# Mutating an antibody Fv against a LuxR family regulator

The target was a LuxR family transcriptional regulator from Lactobacillaceae.

Target sequence: MDADTSRKQVTKEELMNPKRKQELLDQYAKIEIDYGVIQLKNKANGKIYIAAVPNLKNRWSFYQQNLNNGSFPNPDLLADWRKYGAENFEFSELYRKDATDVLNMRYTLKELKKEWLTKLQPFGDHGYNQPMKEL

Starting Fv, numbered sequentially along each chain: VH: QLQLQESGPGLVKPSETLTLTCTVSGGSISDILYDWVWIRQPPGKGLEWIGHIDYLGRTDYNPSLKSRVTVSVDTSKNQFSLKLNSVAATDTALYYCARHAYTRDVLGLDIWGQGTLVTVSS VL: QSALTQPASVSGSPGQSITISCTGTSSNIGRYDYVSWYQQHPGKAPELMIYKVSTRPSGVSDRFSGSKSGNTASLTISGLQAEDEADYYCSSGPTVRDLVFGGGTKLTVL

Here is the predicted structure of the unmutated complex.
């Protein structure tokens, strides 16, 4: 630790204070976050996987980690990841938008995913997605 | 069959605002499968993407033009428009509107207007 | 300057095959399989000839084919005909928001 640090430390009491907690959350809300749509493509068979995500930062690393450790909730994609290897998959960002003014991210991502599934039809022999159920 | 037609002034003075309209006939501008695009081509030169608008009115623009460009849609007239502020001689070009398809059968700019020449001159 | 580099011109004789290159970077051509080719005759609007690297839209002759290797995409026209004389543009990007055009190649049929 720098013995002459001027950095203020947040005390346990400040973190337990509801007003101070809200102030810290407001400061983190000023961090720029982009949401969007990603595509994973298996180069060996041409299949694609589409996802709408609330934060695009480090998203490729996120997919690599979760697919490598087997904790990804898409068994067909996970199986092909293991069969063909990570080097046969291409990651793309199809849509990117600043999240600052989004009021309901869950609804926004649901509608965005519906749009891109309609556009690209990544089902069956074309991809790893399932059609969305009726809203 | 779907057709696109550009309309607007052929001559605009420097520092003024260029406004172009693209009329869509034979199909709906409010289709989830399509984006509506503005592209320009300076005389004797290549194609430059300007911006686009989709069926929900969402827009994106070429970063080099973003500060001066607005694209809008009027669904009641089945039209979309380009507004380019503060024009200069370098904005002289043939301006196209086009449709970008996102279908299983086609992915790309599959239908183009005839283009309209805009000259920026005093 | 164009983000995608094409030769300024190419030429060929009727019946020959020619190839037009489109070189980008690992951030566009090398990253995505979303390459399109457009043909533009003088005085006319461009026309989509190839999308997704190698797919022909309905109505486009099978003399037109596309491919990609590394950071370079290629359009090949076989059995060259007089009406193939035109300007050719490549583009890259998964969507219109990422759309980048090449500088164009003038094809002359000798």
């Amino acid at each position: 630790m720098d013995a002459d640090t001027s950095r203020k430390q947040v005390t346990k009491e400040e973190l337990m204070n509801p007003k101070r907690k809200q102030e810290l959350l407001d400061q983190y809300a000023k961090i720029e976050i982009d949401y969007g749509v990603i595509q994973l493509k298996n180069k060996a068979n041409g299949k694609i996987y589409i996802a709408a995500v609330p934060n695009l930062k480090n998203r490729w690393s996120f997919y690599q980690q979760n697919l490598n450790n087997g904790s990804f909730p898409n068994p067909d994609l996970l199986a092909d990841w293991r069969k063909y290897g990570a080097e046969n998959f291409e990651f793309s960002e199809l849509y990117r938008k600043d999240a600052t003014d989004v009021l309901n991210m869950r609804y926004t991502l649901k509608e965005l995913k519906k749009e891109w599934l309609t556009k690209l039809q990544p089902f069956g022999d074309h991809g790893y997605n399932q059609p969305m159920k009726e809203l | 069959q779907l057709q696109l037609q550009e309309s607007g002034p052929g001559l605009v003075k420097p520092s003024e605002t260029l406004t172009l309209t693209c009329t869509v006939s034979g199909g709906s501008i409010s289709d989830i499968l399509y984006d509506w695009v503005w592209i320009r081509q300076p005389p004797g030169k290549g194609l430059e993407w300007i911006g686009h608008i989709d069926y929900l009115g969402r827009t994106d623009y070429n970063p080099s033009l973003k500060s001066r460009v607005t694209v809008s849609v009027d669904t009641s007239k089945n039209q979309f428009s380009l507004k380019l502020n503060s024009v200069a001689a370098t904005d002289t070009a043939l301006y196209y509107c086009a449709r970008h398809a996102y279908t299983r059968d086609v992915l790309g700019l599959d239908i183009w207007g005839q283009g309209t020449l805009v000259t920026v001159s005093s | 300057q164009s983000a995608l580099t094409q030769p300024a011109s190419v030429s060929g004789s009727p019946g020959q095959s020619i190839t037009i290159s489109c070189t980008g970077t690992s951030s566009n051509i090398g990253r995505y399989d979303y390459v399109s080719w457009y043909q533009q005759h003088p005085g006319k609007a461009p026309e989509l000839m190839i999308y997704k690297v190698s797919t022909r839209p309905s109505g486009v002759s099978d003399r037109f084919s596309g491919s990609k290797s590394g950071n370079t995409a290629s359009l090949t026209i076989s059995g060259l005909q007089a009406e193939d004389e035109a300007d050719y543009y490549c583009s890259s990007g998964p969507t219109v928001r990422d759309l980048v055009f090449g500088g164009g190649t003038k094809l002359t049929v000798l």

Every structure and binding effect described here was computed, not measured.

## Variant 1: light Y32H

Light Y32, in CDR-L1, had no assignable contacts because the starting Fv could not be placed reliably. Histidine was predicted to be advantageous, and this variant became the running best. It only grazed target S92, too little to explain the gain.

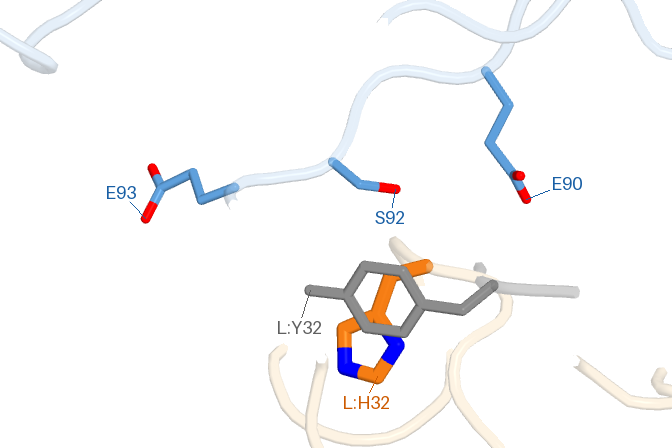
Light Y32H near target E90, S92 and E93, with the old side chain gray, the new one orange and target residues blue. These views use one predicted model apiece and draw its polar contacts as dashes; only those that persist from model to model count as bonds in the text.

## Variant 2: heavy T103F + light P94E

Heavy T103 in CDR-H3 brushed target K119 and L120, while light P94 in CDR-L3 rested against target E93 and L94. The pair was predicted to be tolerated, without benefit, and was not kept. The glutamate hydrogen-bonded to target S92 and the phenylalanine found no lasting partner. Losses elsewhere, including the backbone hydrogen bond from heavy I32 to target K119, may have offset the new contacts.

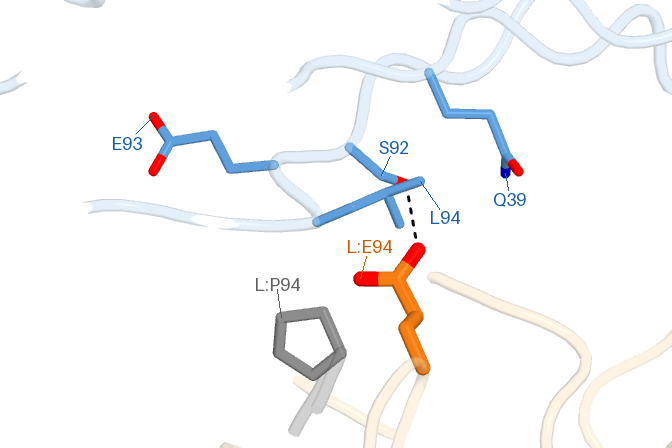
Light P94E with target Q39, S92, E93 and L94.

## Variant 3: heavy I32F + heavy R104Y

Heavy I32 in CDR-H1 lay against the target helix at E115 and T118, besides bonding to K119. Heavy R104 in CDR-H3 packed against target H126 and hydrogen-bonded to it. Replacing both was predicted to be severely damaging. No reliable pose remained, and neither mutation could be blamed alone.

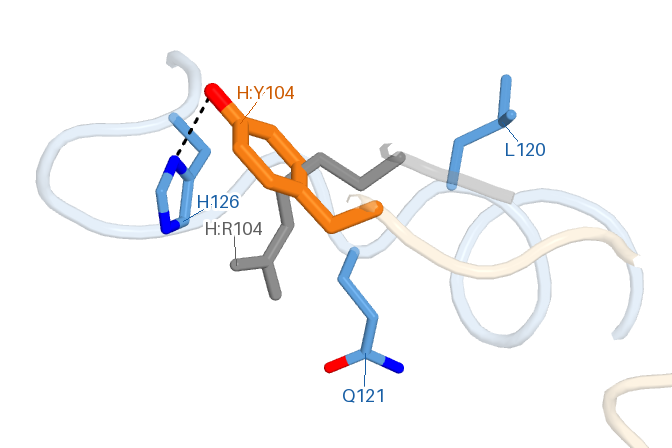
Heavy R104Y with target L120, Q121 and H126.

## Variant 4: heavy L33F + light R97P

Heavy L33 leaned on target K119, and light R97 in CDR-L3 hydrogen-bonded to the backbone of target R96. Predicted to be advantageous, both mutations entered the running best. Phenylalanine kept the K119 contact, while proline had no stable partner. Hydrogen bonds appeared from heavy T59 to target K97 and from light R31 to target F91, and some light-chain packing disappeared, suggesting that the interface had resettled.

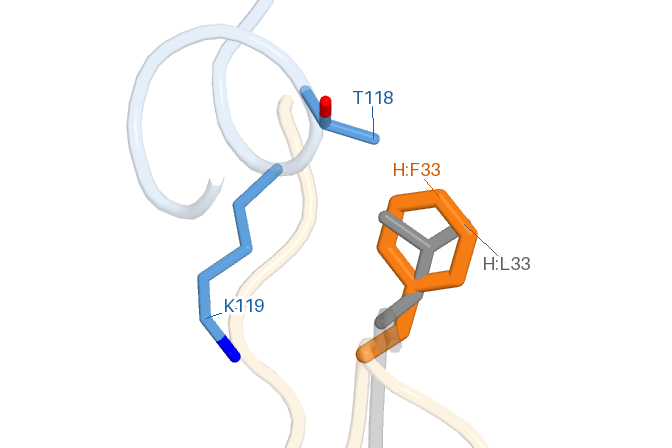
Heavy L33F beside target T118 and K119.

## Variant 5: heavy F33L

Heavy F33, lying against target K119, went back to leucine. The reversion was predicted to be neutral, so the running best kept phenylalanine. Leucine made the same contact. Either hydrophobic residue seemed adequate, which pointed to light R97P as the likelier source of the previous gain.

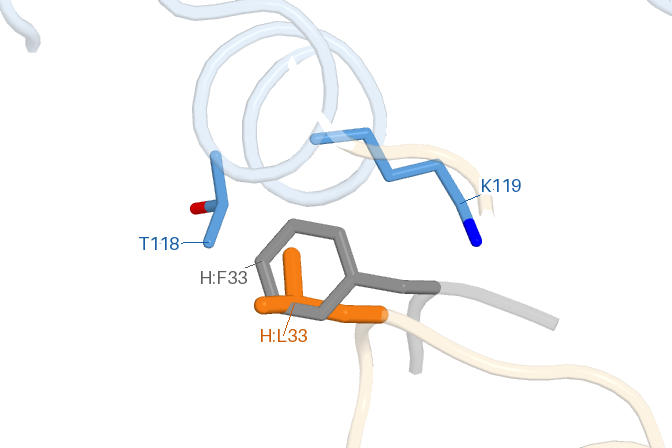
Heavy F33L beside target T118 and K119.

## Variant 6: heavy I32V + light H32Y

Heavy I32 engaged target E115, T118 and K119, whereas light H32 just reached target E90. This combination was predicted to be highly damaging and was dropped. The Fv could no longer be placed with confidence. The shorter valine may have covered the helix less well, but its effect was not isolated.

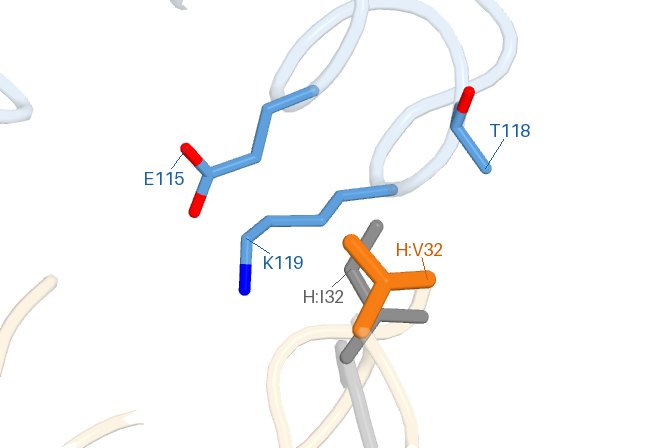
Heavy I32V with target E115, T118 and K119.

## Variant 7: heavy R58Y

Heavy R58 in CDR-H2 packed against target Y95 and formed a salt bridge with target E115. Tyrosine alone was predicted to be severely damaging, leaving no dependable pose. A neutral ring cannot replace the positive charge, so the lost salt bridge was a likely cause.

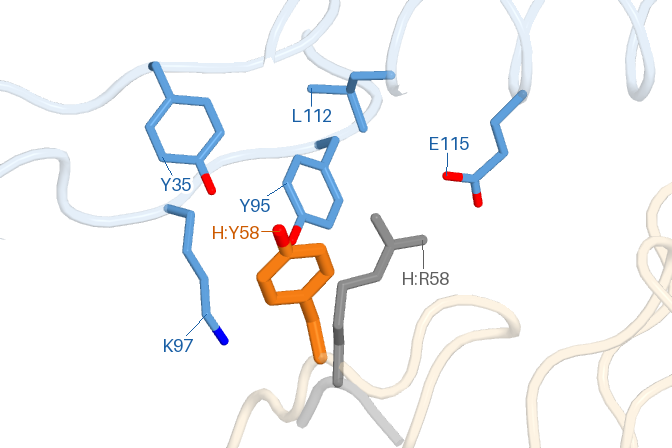
Heavy R58Y laid onto the earlier pose, near target Y95, K97, L112 and E115.

## Variant 8: light H32Y + light T95V

Light H32 skimmed target E90, and light T95 in CDR-L3 sat against target L94. The mutations were predicted to be advantageous together and were carried forward. Tyrosine packed against target S92, and valine retained the L94 contact. Exchanging threonine's hydroxyl for a methyl plausibly suited that leucine, though the credit could not be divided. The result also cast more suspicion on heavy I32V in variant 6.

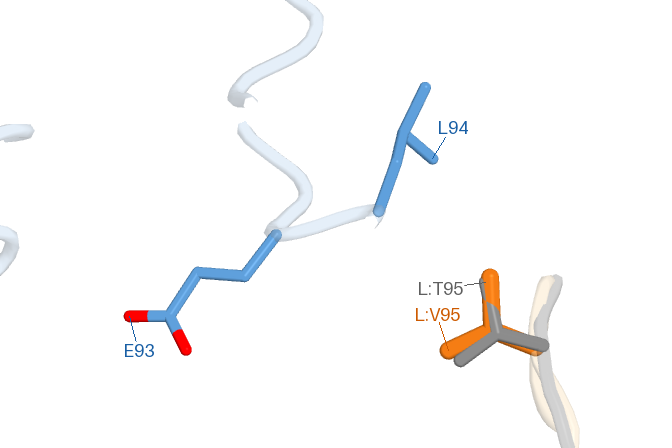
Light T95V beside target E93 and L94.

## Variant 9: heavy I32R + heavy Y55W + light Y32M

Heavy I32 lay on target E115 and T118, heavy Y55 in CDR-H2 also met E115, and light Y32 rested on target S92. The set was predicted to be strongly damaging. In a shifted pose, arginine touched T118, tryptophan had no persistent contact and methionine grazed target E93. Heavy F33 and Y102 lost their packing on target K119 and W116, respectively, and a new salt bridge from heavy D35 to K119 apparently did not compensate.

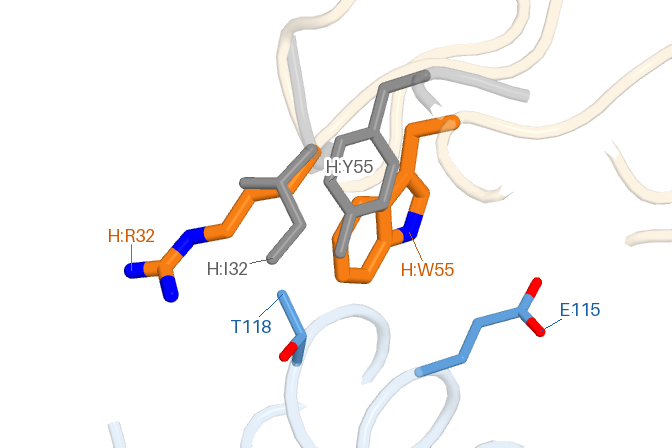
Heavy I32R + heavy Y55W near target E115 and T118, with the old binder laid onto the new pose.

## Variant 10: heavy V106G + light P94L + light P97R

Heavy V106 in CDR-H3 and light P97 had no consistent target contacts, and light P94 now only brushed target S92 and L94. This trio was predicted to be advantageous and became the running best. The new leucine packed against target L94, a plausible hydrophobic gain, although no mutation was tested alone. Glycine made no lasting contact, and the restored arginine sat near target R96 despite their like charges.

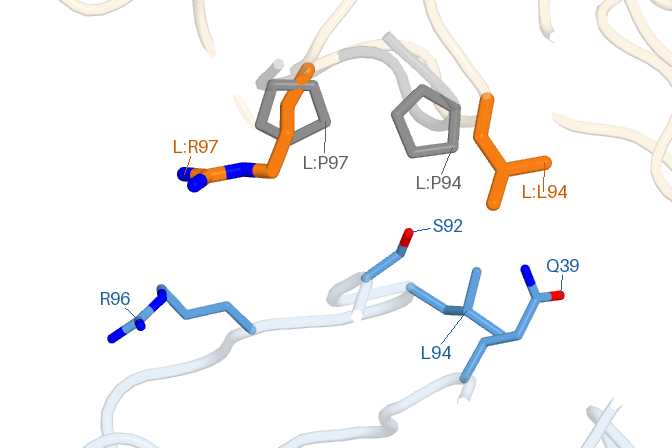
Light P94L + light P97R with target Q39, S92, L94 and R96.

## Variant 11: heavy I32M + heavy R104Y + light Y34R

Heavy I32 held its helix contacts, and light Y34 in CDR-L1 hydrogen-bonded to target Q39. Heavy R104 engaged target H126 and by now shared a backbone hydrogen bond with target K119. Changing all three was predicted to be very damaging. Methionine preserved the isoleucine's contacts, but tyrosine traded the K119 and H126 bonds for packing on target L120. The Q39 bond also vanished, and heavy Y55 left target E115. The missing hydrogen bonds probably contributed.

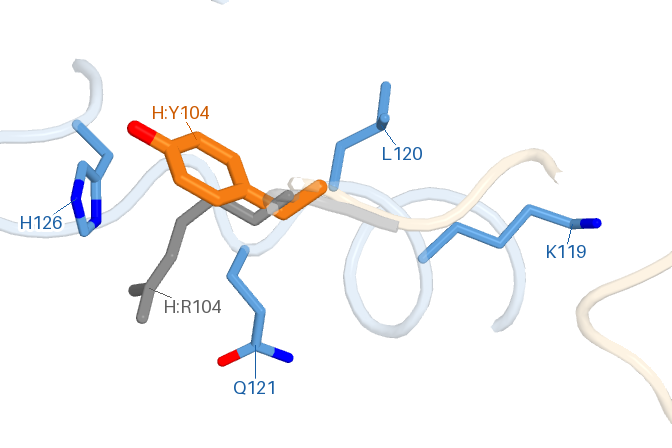
Heavy R104Y with target K119, L120, Q121 and H126.

## Variant 12: heavy R104G + light V95T

Heavy R104 bonded to target K119 and H126, while light V95 lay against target L94. The predicted effect was severely damaging, with no trustworthy pose. Glycine removes the side chain and loosens the backbone, and threonine returns a polar group beside the leucine, so either could have mattered.

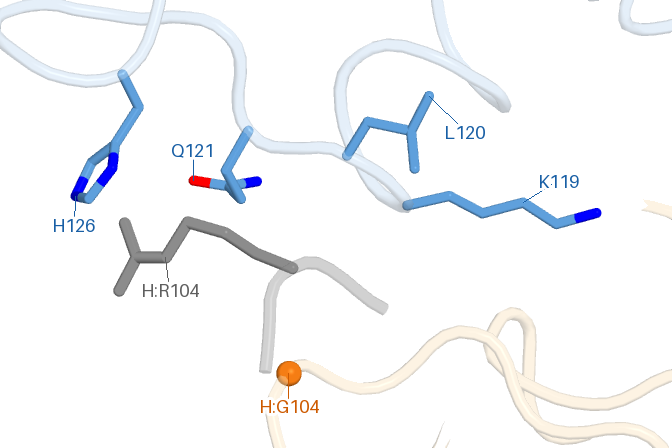
Heavy R104G with target K119, L120, Q121 and H126.

## Variant 13: light R31N + light V95I

Light R31 in CDR-L1 made glancing contact with target K43 and E90, and light V95 packed against target L94. The pair was predicted to be damaging, though less drastically, and was not kept. Both replacements made similar contacts, and light R97 no longer sat close to target R96. These contacts did not explain the decline.

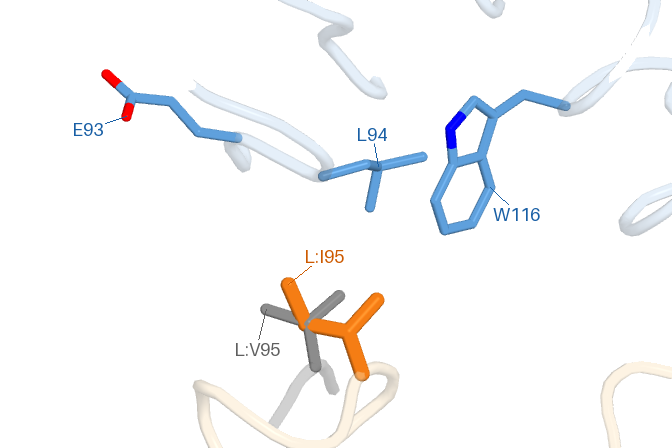
Light V95I with target E93, L94 and W116.

## Variant 14: heavy I32Q + heavy R104Q

Heavy I32 covered target E115 and T118, heavy R104 reached target H126, and both bonded to K119. Glutamine at the two sites was predicted to be highly damaging. No credible placement emerged. The amide may have been too polar for the first site and too short for the second.

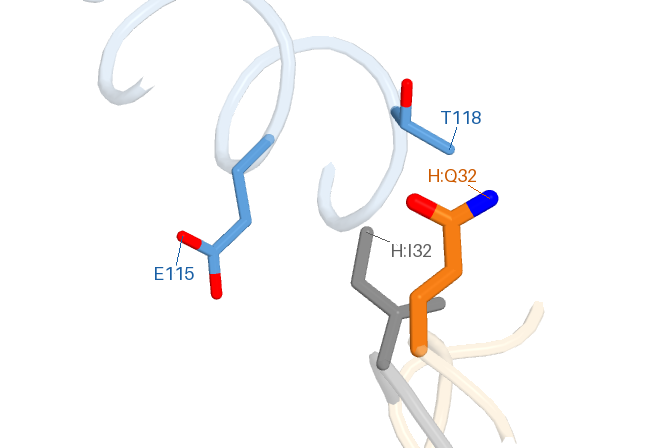
Heavy I32Q beside target E115 and T118.

## Variant 15: light R31N + light T55N + light L94P

Light R31 grazed target K43 and E90, light T55 in CDR-L2 had no regular partner, and light L94 met target L94. Together the mutations were predicted to be strongly damaging, and the pose became uncertain. Losing the leucine pairing was one possible cause, though light R31N had also featured in variant 13.

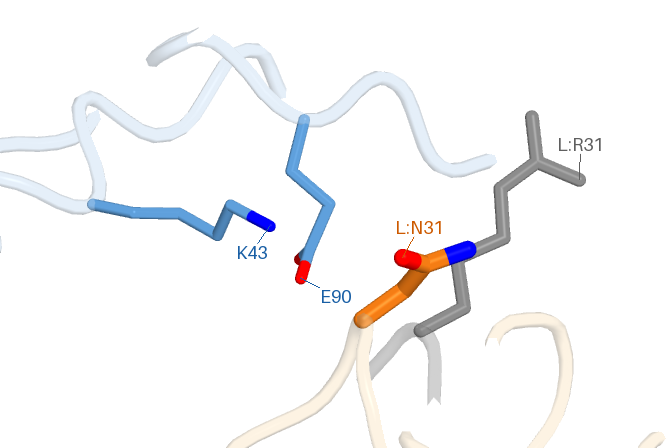
Light R31N laid onto the earlier pose, near target K43 and E90.

## Variant 16: heavy I32H + heavy Y55N

Heavy I32 and Y55 both pressed against target E115, with I32 also contacting T118 and K119. The double mutation was predicted to be severely damaging and gave no reliable pose. The more polar replacements may have supplied too little nonpolar surface for the helix.

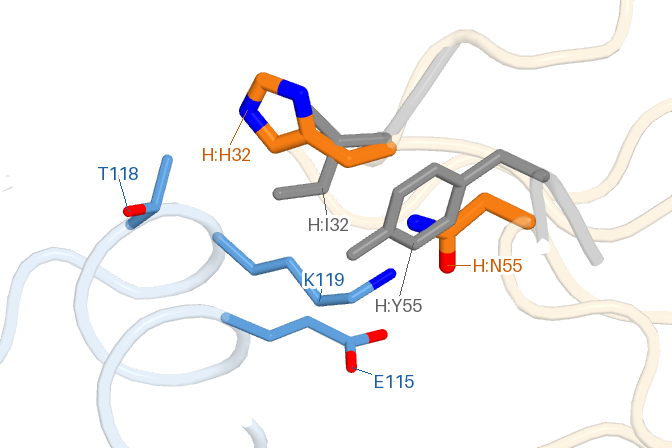
Heavy I32H + heavy Y55N laid onto the earlier pose, near target E115, T118 and K119.

## Variant 17: heavy R58K + light R31T + light Y32A

Heavy R58 engaged target Y95 and E115, light R31 brushed target K43 and E90, and light Y32 now rested on E90. This set was predicted to be very damaging, leaving the pose unresolved. Lysine keeps the charge but lacks arginine's flat guanidinium group, which might have mattered, as might losing the light-chain ring.

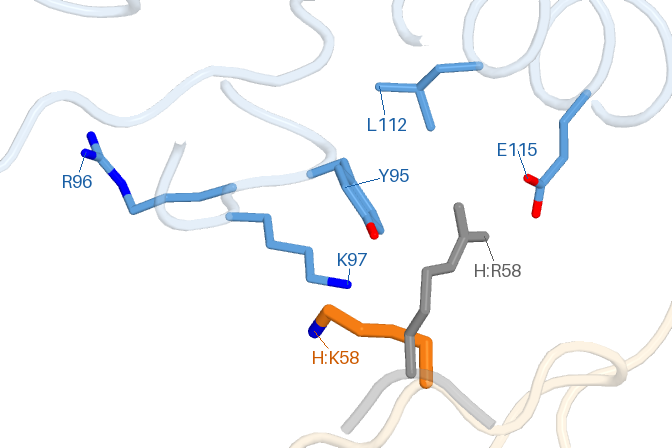
Heavy R58K with target Y95, K97, L112 and E115.

## The resulting design and what the predictions favor

Variant 10 was the overall best, with a confidently modelled interface and far better predicted binding than the start. It carried heavy L33F + heavy V106G + light P94L + light T95V, since light Y32 and R97 had both been restored.

Final sequence: VH: QLQLQESGPGLVKPSETLTLTCTVSGGSISDIFYDWVWIRQPPGKGLEWIGHIDYLGRTDYNPSLKSRVTVSVDTSKNQFSLKLNSVAATDTALYYCARHAYTRDGLGLDIWGQGTLVTVSS VL: QSALTQPASVSGSPGQSITISCTGTSSNIGRYDYVSWYQQHPGKAPELMIYKVSTRPSGVSDRFSGSKSGNTASLTISGLQAEDEADYYCSSGLVVRDLVFGGGTKLTVL

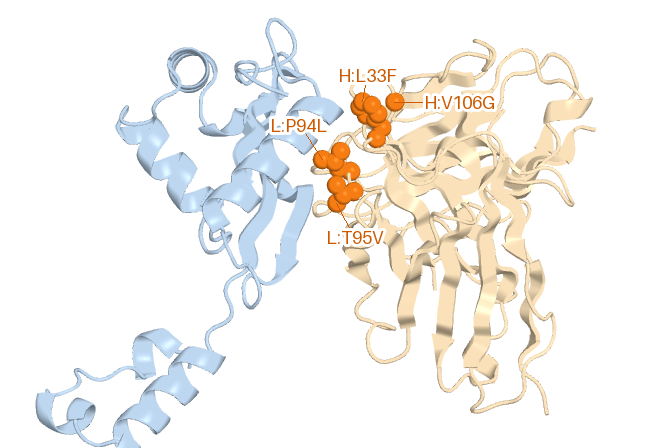
The final complex, with the target pale blue, the binder pale orange and side chains that differ from the start as orange spheres.

Around the target's E115 to K119 helix, the predictions favor isoleucine at heavy 32, leucine or phenylalanine at heavy 33, and tyrosines at heavy 55 and 102, though the latter was never varied. They favor arginine at heavy 58, pairing with target E115 and lying against Y95, and at heavy 104, reaching target H126. On the target's strands, they favor hydrophobic leucine and valine at light 94 and 95 against target L94, with light Y34 bonding to target Q39. Light 32 accepted tyrosine or histidine, depending on context.

The clearest thing to avoid is trading the charge of heavy R58 for a neutral ring. Heavy I32, Y55 and R104 also look best left alone: every variant that replaced one was predicted to be severely damaging, although each carried other mutations too.